Antibody Fv mutants against ribosomal protein bS18

The target is bacterial small ribosomal subunit protein bS18: MAKTGYRRFRPRVKVCYFCKEKIEEIDYKDVETLKKFLTPRGKILPRRNTGVCAKHQRQLARAIKRAREMALLPYIVY

The starting Fv, with heavy and light chains each numbered sequentially: VH: EVQLVESGGGLVQPGGSLRLSCAASGFTLNTFTTNWVRQAPGKGLEWVGQIMIFGDFSTTHYAESVKGRFTISRDDSKNSLYLQMNSLKTEDTAVYYCARLEFSKGILREYWGQGTTVTVSS VL: DIVMTQTPLSLSVTPGQPASISCKSSQSLQDSDGSLFLNWVLQKPGQSPQRLIYEASKRDSGVPDRFSGSGSGTDFTLKISRVEAEDVGVYYCMQVGGGWTFGQGTKLEIK

Backbone model:
Amino acid sequence: MAKTGYRRFRPRVKVCYFCKEKIEEIDYKDVETLKKFLTPRGKILPRRNTGVCAKHQRQLARAIKRAREMALLPYIVY
Amino acid sequence: EVQLVESGGGLVQPGGSLRLSCAASGFTLNTFTTNWVRQAPGKGLEWVGQIMIFGDFSTTHYAESVKGRFTISRDDSKNSLYLQMNSLKTEDTAVYYCARLEFSKGILREYWGQGTTVTVSS
Amino acid sequence: DIVMTQTPLSLSVTPGQPASISCKSSQSLQDSDGSLFLNWVLQKPGQSPQRLIYEASKRDSGVPDRFSGSGSGTDFTLKISRVEAEDVGVYYCMQVGGGWTFGQGTKLEIK
């Protein structure tokens, strides 16, 4: 019998959106998806807030960079 | 299916003002980019400016030839963008197009309206 | 600002013959990841412009395979393997990284 009853309520574990959706490569043209990982002012959200895995985080950063260069997403506005 | 319609063109004297509209029909995404492009009679295409919509936030950029005179704005309730043109010059005489980029089914689609004619003449 | 230079500015082509249009940019249109910010647009007589090629070489939906784009860096080419009557119009290359910049246009006519 476990003595860990006080651990009944666990924080929700964040799951990588792209792994769950079985997305192998992140498409920079899909701005509606990319925007889920930006603040309202266009800053990339950190992994701890989104749960995106390391592999997909690198792809996401590249995709967002390309989208900004194509004027599809904003640069950060201070 | 997205369709763009420009309107508001006409004849205006130098120094005057006009407001052009770019109305979209179809389902609207809240993140998209629209460019205004013009074409003087017998000439090539010339970029005028751009608005990038990101939710409630937007940014605009303009060609040097129109900066300070032209302003792009949005009206989400009418699914429309405007090009406010002030201090018009005869050189601004052109057909004005809006062109919108929208991602659909793995492709960044590019839609153009039919154009609206602006004539700046005494 | 980026300058886009097209050559030739005018082409007169016998139907069934190939055509080739060159576009040169004053700055590289290729980012460090290899993405190409170069499109080709056709404006047929009396019509609005329509995109033919994006990312230098990718045909837009509905564009016949006789159209092909190539190039990298600052040098790009549009080829039509067999020109048809409906291909008449003005062809523009354009850079699309940020605001847009058009080449001067190349008018294609049938002789």
């Amino acid at each position: 019998m476990a003595k860990t009853g006080y651990r009944r309520f666990r924080p929700r574990v964040k799951v990588c959106y792209f792994c769950k959706e079985k997305i192998e490569e992140i498409d920079y043209k899909d701005v509606e998806t990319l925007k889920k990982f930006l603040t309202p002012r266009g800053k990339i959200l950190p992994r701890r807030n989104t749960g995106v895995c390391a592999k997909h985080q690198r792809q996401l950063a590249r995709a967002i960079k390309r989208a900004r260069e194509m004027a599809l997403l904003p640069y950060i506005v201070y | 299916e997205v369709q763009l319609v420009e309107s508001g063109g006409g004849l205006v004297q130098p120094g005057g003002s006009l407001r052009l509209s770019c109305a979209a029909s179809g389902f609207t995404l809240n993140t998209f980019t629209t460019n205004w492009v013009r074409q003087a009679p017998g000439k090539g295409l010339e970029w005028v400016g751009q608005i990038m919509i990101f939710g409630d936030f937007s940014t605009t950029h303009y060609a040097e030839s129109v900066k300070g005179r032209f302003t792009i704005s949005r009206d989400d309730s009418k699914n429309s963008l405007y090009l406010q043109m002030n201090s018009l010059k005869t050189e601004d005489t052109a057909v004005y197009y809006c062109a919108r980029l929208e991602f659909s089914k793995g492709i960044l689609r590019e839609y153009w309206g039919q154009g609206t004619t602006v004539t700046v003449s005494s | 600002d980026i300058v886009m230079t097209q050559t030739p500015l005018s082409l007169s082509v016998t139907p069934g013959q190939p055509a080739s249009i060159s576009c040169k940019s004053s700055q590289s249109l290729q980012d460090s990841d290899g993405s190409l910010f170069l499109n080709w647009v056709l404006q047929k007589p009396g019509q609005s412009p329509q995109r033919l090629i994006y990312e230098a070489s990718k045909r837009d939906s509905g564009v016949p395979d006789r159209f092909s784009g190539s190039g990298s860096g600052t040098d790009f080419t549009l080829k039509i393997s067999r020109v048809e009557a409906e291909d008449v119009g003005v062809y523009y290359c354009m850079q699309v990284g940020g605001g847009w910049t058009f080449g001067q246009g190349t008018k294609l006519e049938i002789k």

All structures and binding outcomes here are predicted by computation, and none has been measured.

The first mutant combines heavy F103→R in CDR-H3 with light F37→M in CDR-L1, and predicted affinity falls steeply. In the starting design, heavy F103 lies against target D27, K29 and D30, while light F37 rests on target M70. The mutant cannot be placed reliably on the target, so its contacts offer no explanation and neither mutation can be blamed alone. The starting design remains the incumbent.

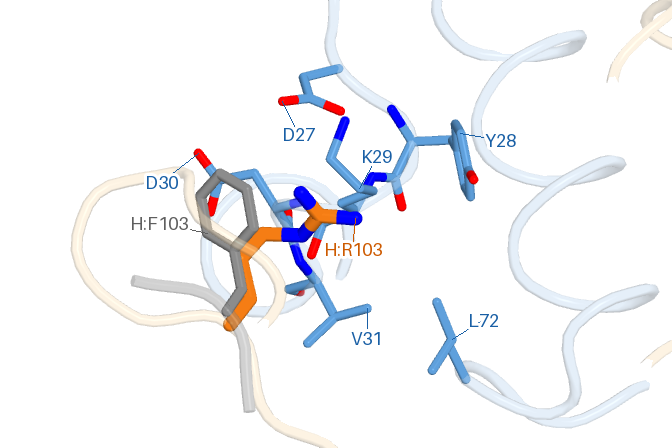
Heavy F103→R overlaid on the earlier design's pose, with the old side chain gray, the new one orange, and target D27, Y28, K29, D30, V31 and L72 blue. Throughout, dashed lines are the polar contacts of just the one model drawn; some don't hold up in repeat predictions, and the text doesn't count them.

Heavy F103→G is predicted to boost binding greatly. The ring's contacts with target D27, K29 and D30 disappear, and glycine only grazes target K29, V31 and L72. Elsewhere, heavy T31 gains packing against target K35, and heavy F54 and F57 reach target R41. Removing the bulky ring probably lets the heavy chain settle more closely. This mutant becomes the incumbent.

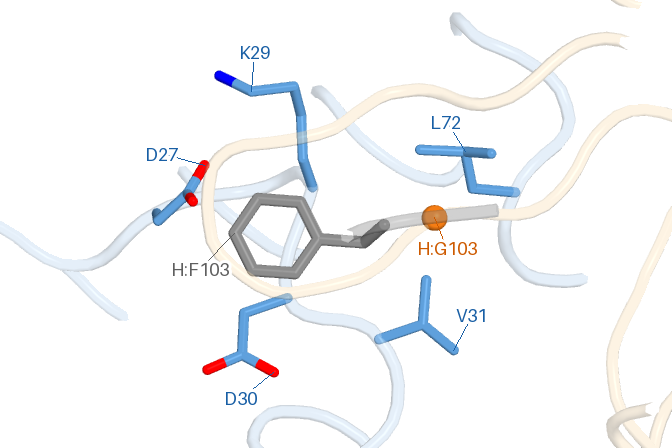
Heavy F103→G with target D27, K29, D30, V31 and L72.

Heavy F57→M, in CDR-H2, leaves predicted affinity about level. Methionine covers target R41, P74 and V77 just as phenylalanine does, although heavy F54 loses touch with target R41. The site appears to accept a hydrophobic side chain without a ring. The incumbent stays.

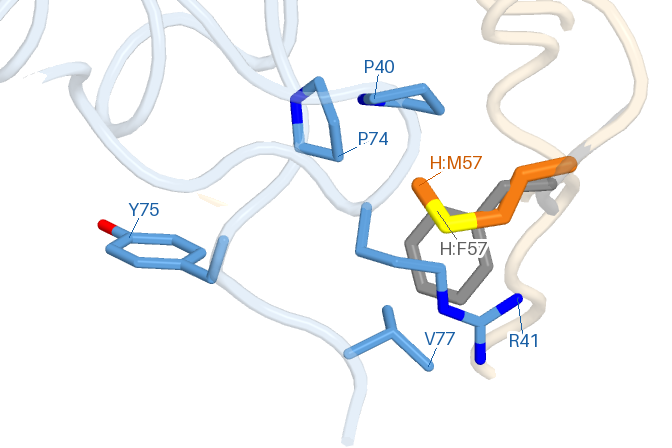
Heavy F57→M beside target P40, R41, P74, Y75 and V77.

With light S35→F in CDR-L1, predicted affinity rises. Serine hydrogen-bonds to target R66; phenylalanine gives up that bond but lies against target Y28, R66 and M70. An aromatic ring, an arginine's aliphatic stem and a methionine plausibly make a good seat for a nonpolar group. Heavy G103 also gains backbone hydrogen bonds with target V31 and E32, while light D33 loses a salt bridge to target K65. The mutation is carried forward.

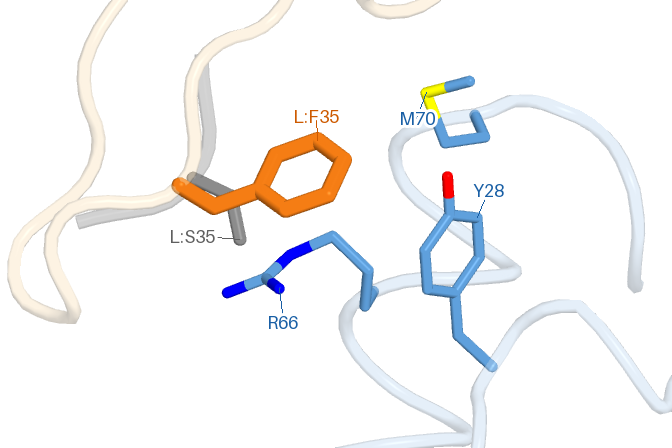
Light S35→F with target Y28, R66 and M70.

Pairing heavy K105→R in CDR-H3 with light F35→S is predicted to diminish binding. Heavy K105 has a backbone hydrogen bond to target D30, whereas arginine merely brushes target K29 and D30. The serine recovers its bond to target R66 but leaves target Y28 and M70. Undoing the previous gain could account for the decline, so the arginine's own effect is unclear. Neither mutation is kept.

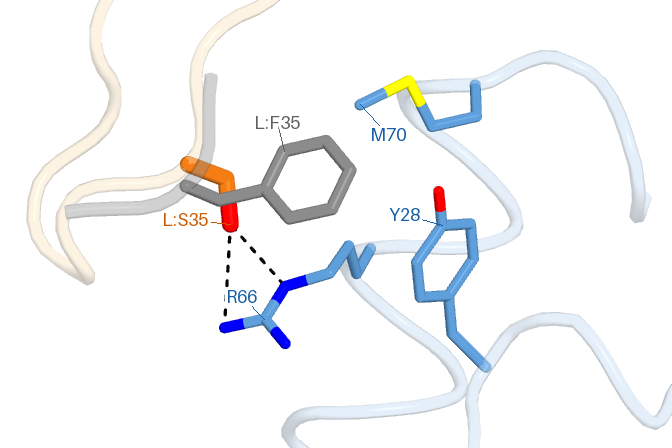
Light F35→S with target Y28, R66 and M70.

Heavy L29→Y, in CDR-H1, makes little difference to predicted affinity. Either side chain leans on target E32, and the larger tyrosine finds no further partner, while heavy T31 loses its packing against target K35. The incumbent keeps leucine.

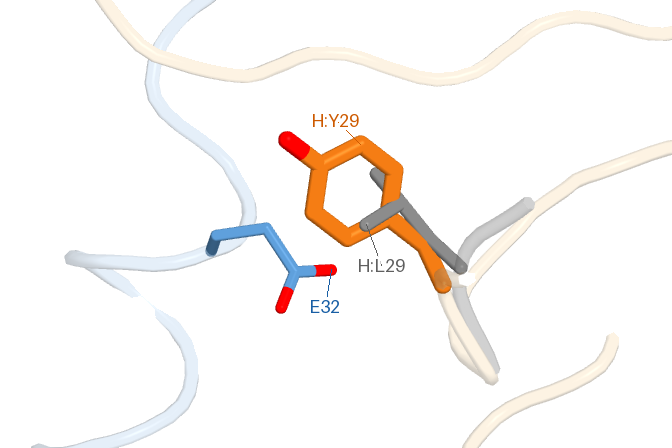
Heavy L29→Y next to target E32.

Heavy G103→F restores the starting residue, and predicted affinity falls. The ring contacts target K29 and D30, but the backbone hydrogen bonds from glycine to target V31 and E32 are lost, as is the one between heavy S104 and target K29. A large side chain here seems to hold CDR-H3 away from the target's main chain. Glycine stays.

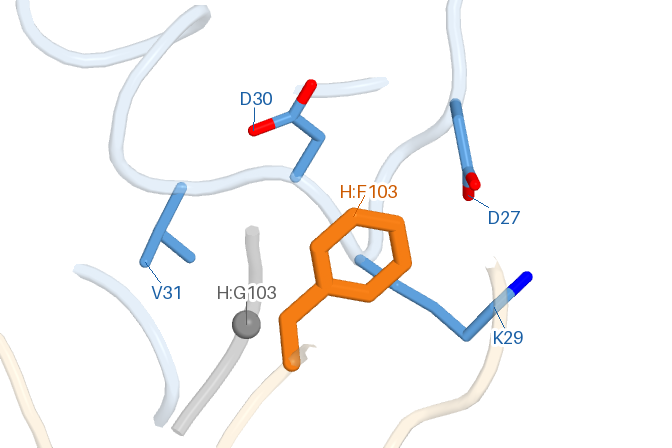
Heavy G103→F with target D27, K29, D30 and V31.

At the same position, heavy G103→Y is predicted to diminish binding severely. Tyrosine sits against target K29 and D30 and hydrogen-bonds to target D27, again at the expense of glycine's backbone bonds. Heavy T31 also loses its hydrogen bond to target K35, heavy L29 leaves target E32, and heavy M52 leaves target L72. The added bond apparently cannot offset a disturbance that spreads across the heavy-chain loops. The incumbent is unchanged.

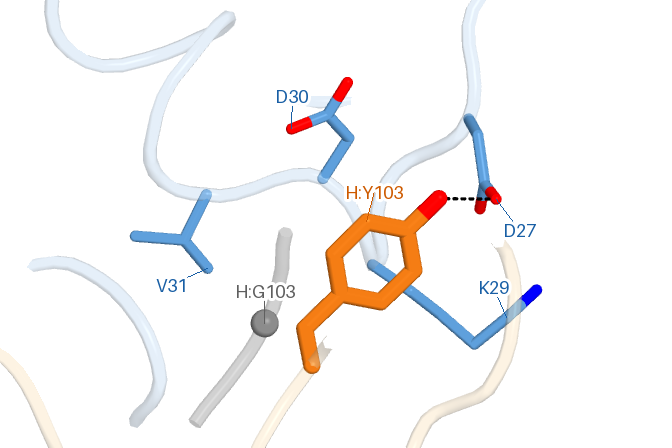
Heavy G103→Y with target D27, K29, D30 and V31.

Further along CDR-H3, heavy G106→F makes predicted affinity fall. Glycine skims target D27, K29 and D30, while phenylalanine finds no consistent partner. Light CDR-L1 gains polar contacts with target K65, but heavy N30 loses its hydrogen bond to target K35 and heavy M52 parts from target L72. The added bulk may shift the Fv without supplying packing of its own. The mutation is dropped.

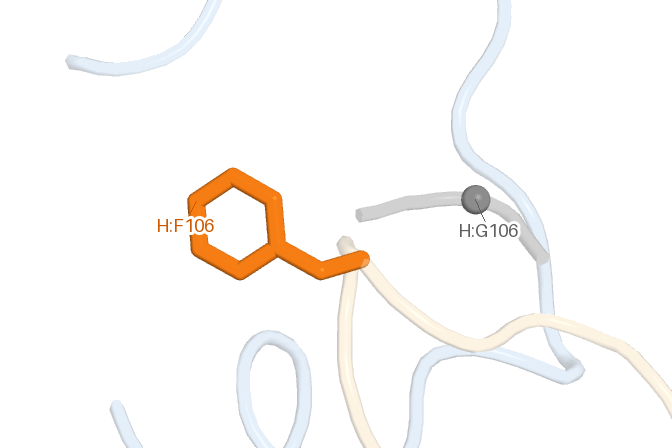
Heavy G106→F, with the old binder overlaid on the new pose and no target residue near enough to draw.

Under light F35→L, predicted affinity holds roughly steady. Leucine touches target Y28, R66 and M70, as phenylalanine does, suggesting that nonpolar bulk matters more here than aromaticity. Nearby, light D31 loses a salt bridge to target R66 and light D33 gains one to target K65. The incumbent retains phenylalanine.

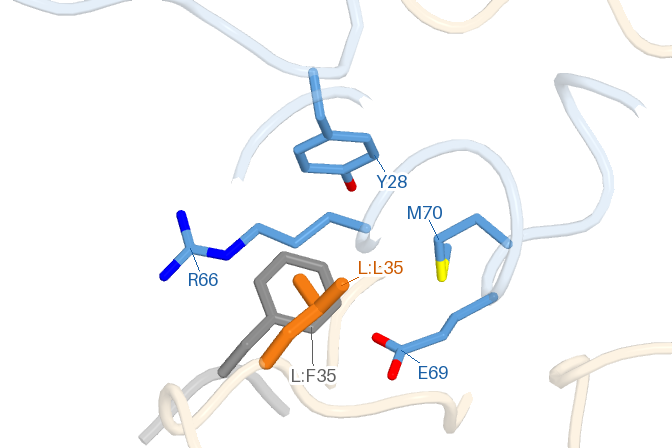
Light F35→L among target Y28, R66, E69 and M70.

Heavy M52→I and heavy F57→I, both in CDR-H2, are together predicted to boost binding. Heavy position 52 trades target L72 for A71 while keeping L73 and P74. Heavy position 57 trades target P74 for R41 while keeping V77. Compact, branched side chains may fit this largely nonpolar surface more snugly, though the gain cannot be assigned to either one. Both enter the incumbent.

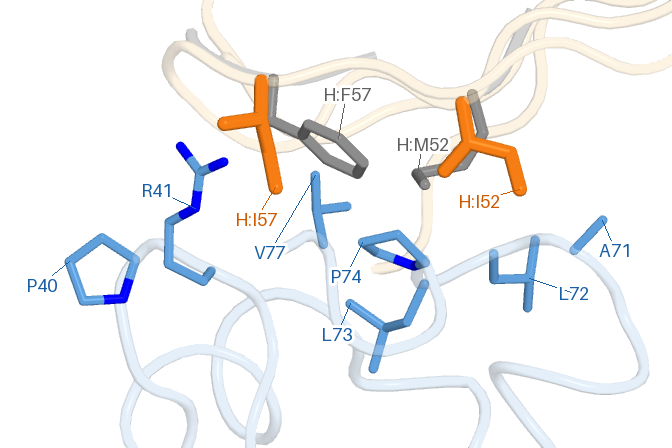
Heavy M52→I and F57→I with target P40, R41, A71, L72, L73, P74 and V77.

Heavy L29→Y, tried on this new background, again leaves predicted affinity essentially unchanged. Tyrosine takes over leucine's contact with target E32 and adds nothing else, so the position seems indifferent between them. Leucine is retained.

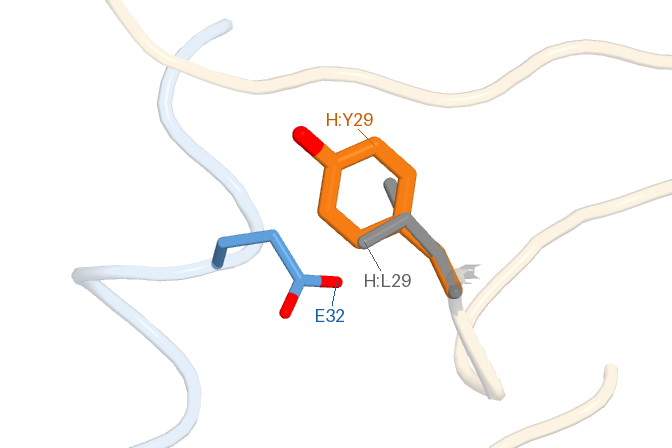
Heavy L29→Y beside target E32.

When light E55→L in CDR-L2 joins light V96→Y in CDR-L3, predicted affinity falls sharply. The glutamate touches and hydrogen-bonds to target Y28, whereas leucine contacts target M70 instead. Tyrosine, like the valine it replaces, also meets target M70. In CDR-H3, the backbone bonds from heavy G103 to target E32 and from heavy K105 to target D30 disappear. The missing bond to target Y28, crowding around target M70, or both could be responsible. The incumbent stands.

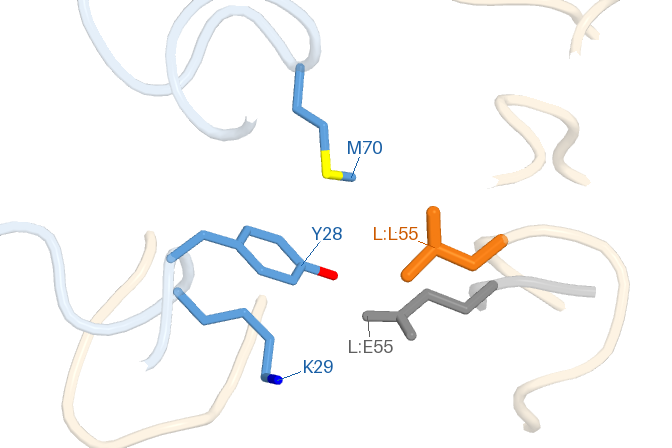
Light E55→L with target Y28, K29 and M70.

Heavy T31→Y in CDR-H1 plus heavy L101→K in CDR-H3 is predicted to diminish binding. Tyrosine still touches target K35 but lacks threonine's hydrogen bond to it, and heavy N30 and F54 lose their contacts with that lysine too. Heavy K101 keeps leucine's contact with target L72 and adds a hydrogen bond to the backbone of target M70. The cost may come from loosening the hold on target K35 or from placing a charge beside a nonpolar residue; this mutant cannot separate the two. Neither mutation is adopted.

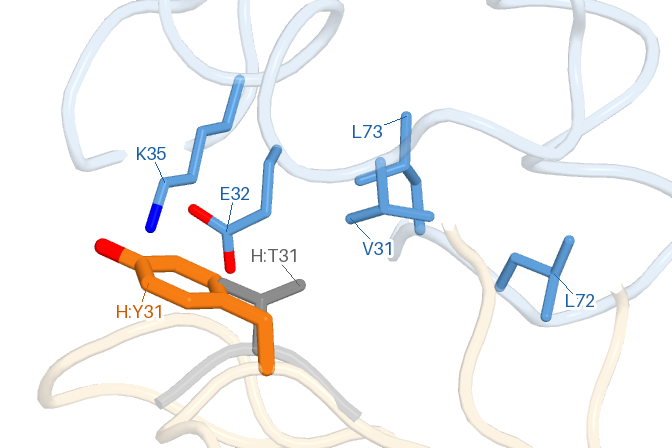
Heavy T31→Y with target V31, E32, K35, L72 and L73.

Heavy S104→Q, in CDR-H3, has no clear effect on predicted affinity. Both residues form a backbone hydrogen bond with target K29 and rest against target E32. That bond needs no particular side chain, which may explain the tolerance. Serine stays.

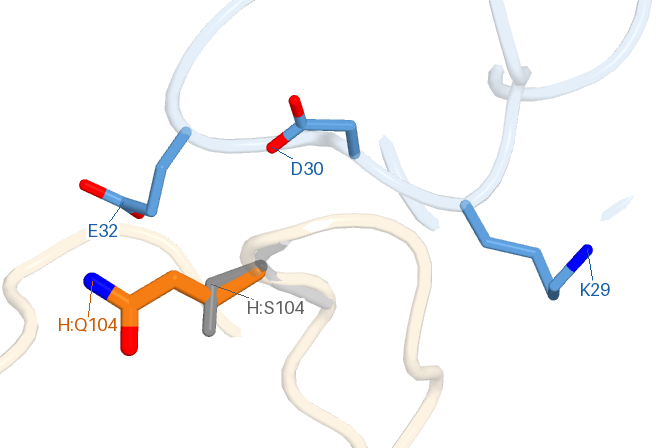
Heavy S104→Q with target K29, D30 and E32.

The best design overall carries heavy M52→I, F57→I and F103→G together with light S35→F, and its predicted affinity is far above that of the starting design. Its interface is modelled with confidence, and its sequence is: VH: EVQLVESGGGLVQPGGSLRLSCAASGFTLNTFTTNWVRQAPGKGLEWVGQIIIFGDISTTHYAESVKGRFTISRDDSKNSLYLQMNSLKTEDTAVYYCARLEGSKGILREYWGQGTTVTVSS VL: DIVMTQTPLSLSVTPGQPASISCKSSQSLQDSDGFLFLNWVLQKPGQSPQRLIYEASKRDSGVPDRFSGSGSGTDFTLKISRVEAEDVGVYYCMQVGGGWTFGQGTKLEIK

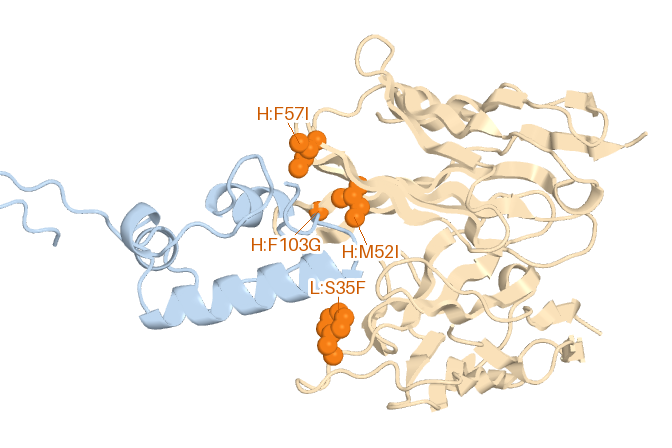
The whole final complex, with the target pale blue, the binder pale orange and the side chains that differ from the start as orange spheres.

Against bS18, the predictions favor a CDR-H3 that lies close enough for its backbone to hydrogen-bond along target K29 to E32. That points to glycine at heavy 103 and 106, with either serine or glutamine at heavy 104. They also favor phenylalanine or leucine at light 35 to cover target Y28, R66 and M70. In CDR-H2, the preferred pairing is isoleucine at heavy 52 and 57, flanking heavy F54 on the surface formed by target L38 to G42 and A71 to V77. Heavy 29 accepts leucine or tyrosine.

The best design also keeps small polar residues at heavy 30 and 31 for target K35, glutamate at light 55 for target Y28, and aspartates at light 31 and 33 for target R66. Light F37 and V96 give target M70 nonpolar partners, as heavy L101 and L108 do for target L72, although none of these retained positions is tested alone. The predictions argue against aromatic bulk at heavy 103 or 106 and against serine at light 35. They also disfavor, as pairs, light E55→L with V96→Y, heavy T31→Y with L101→K, and heavy F103→R with light F37→M.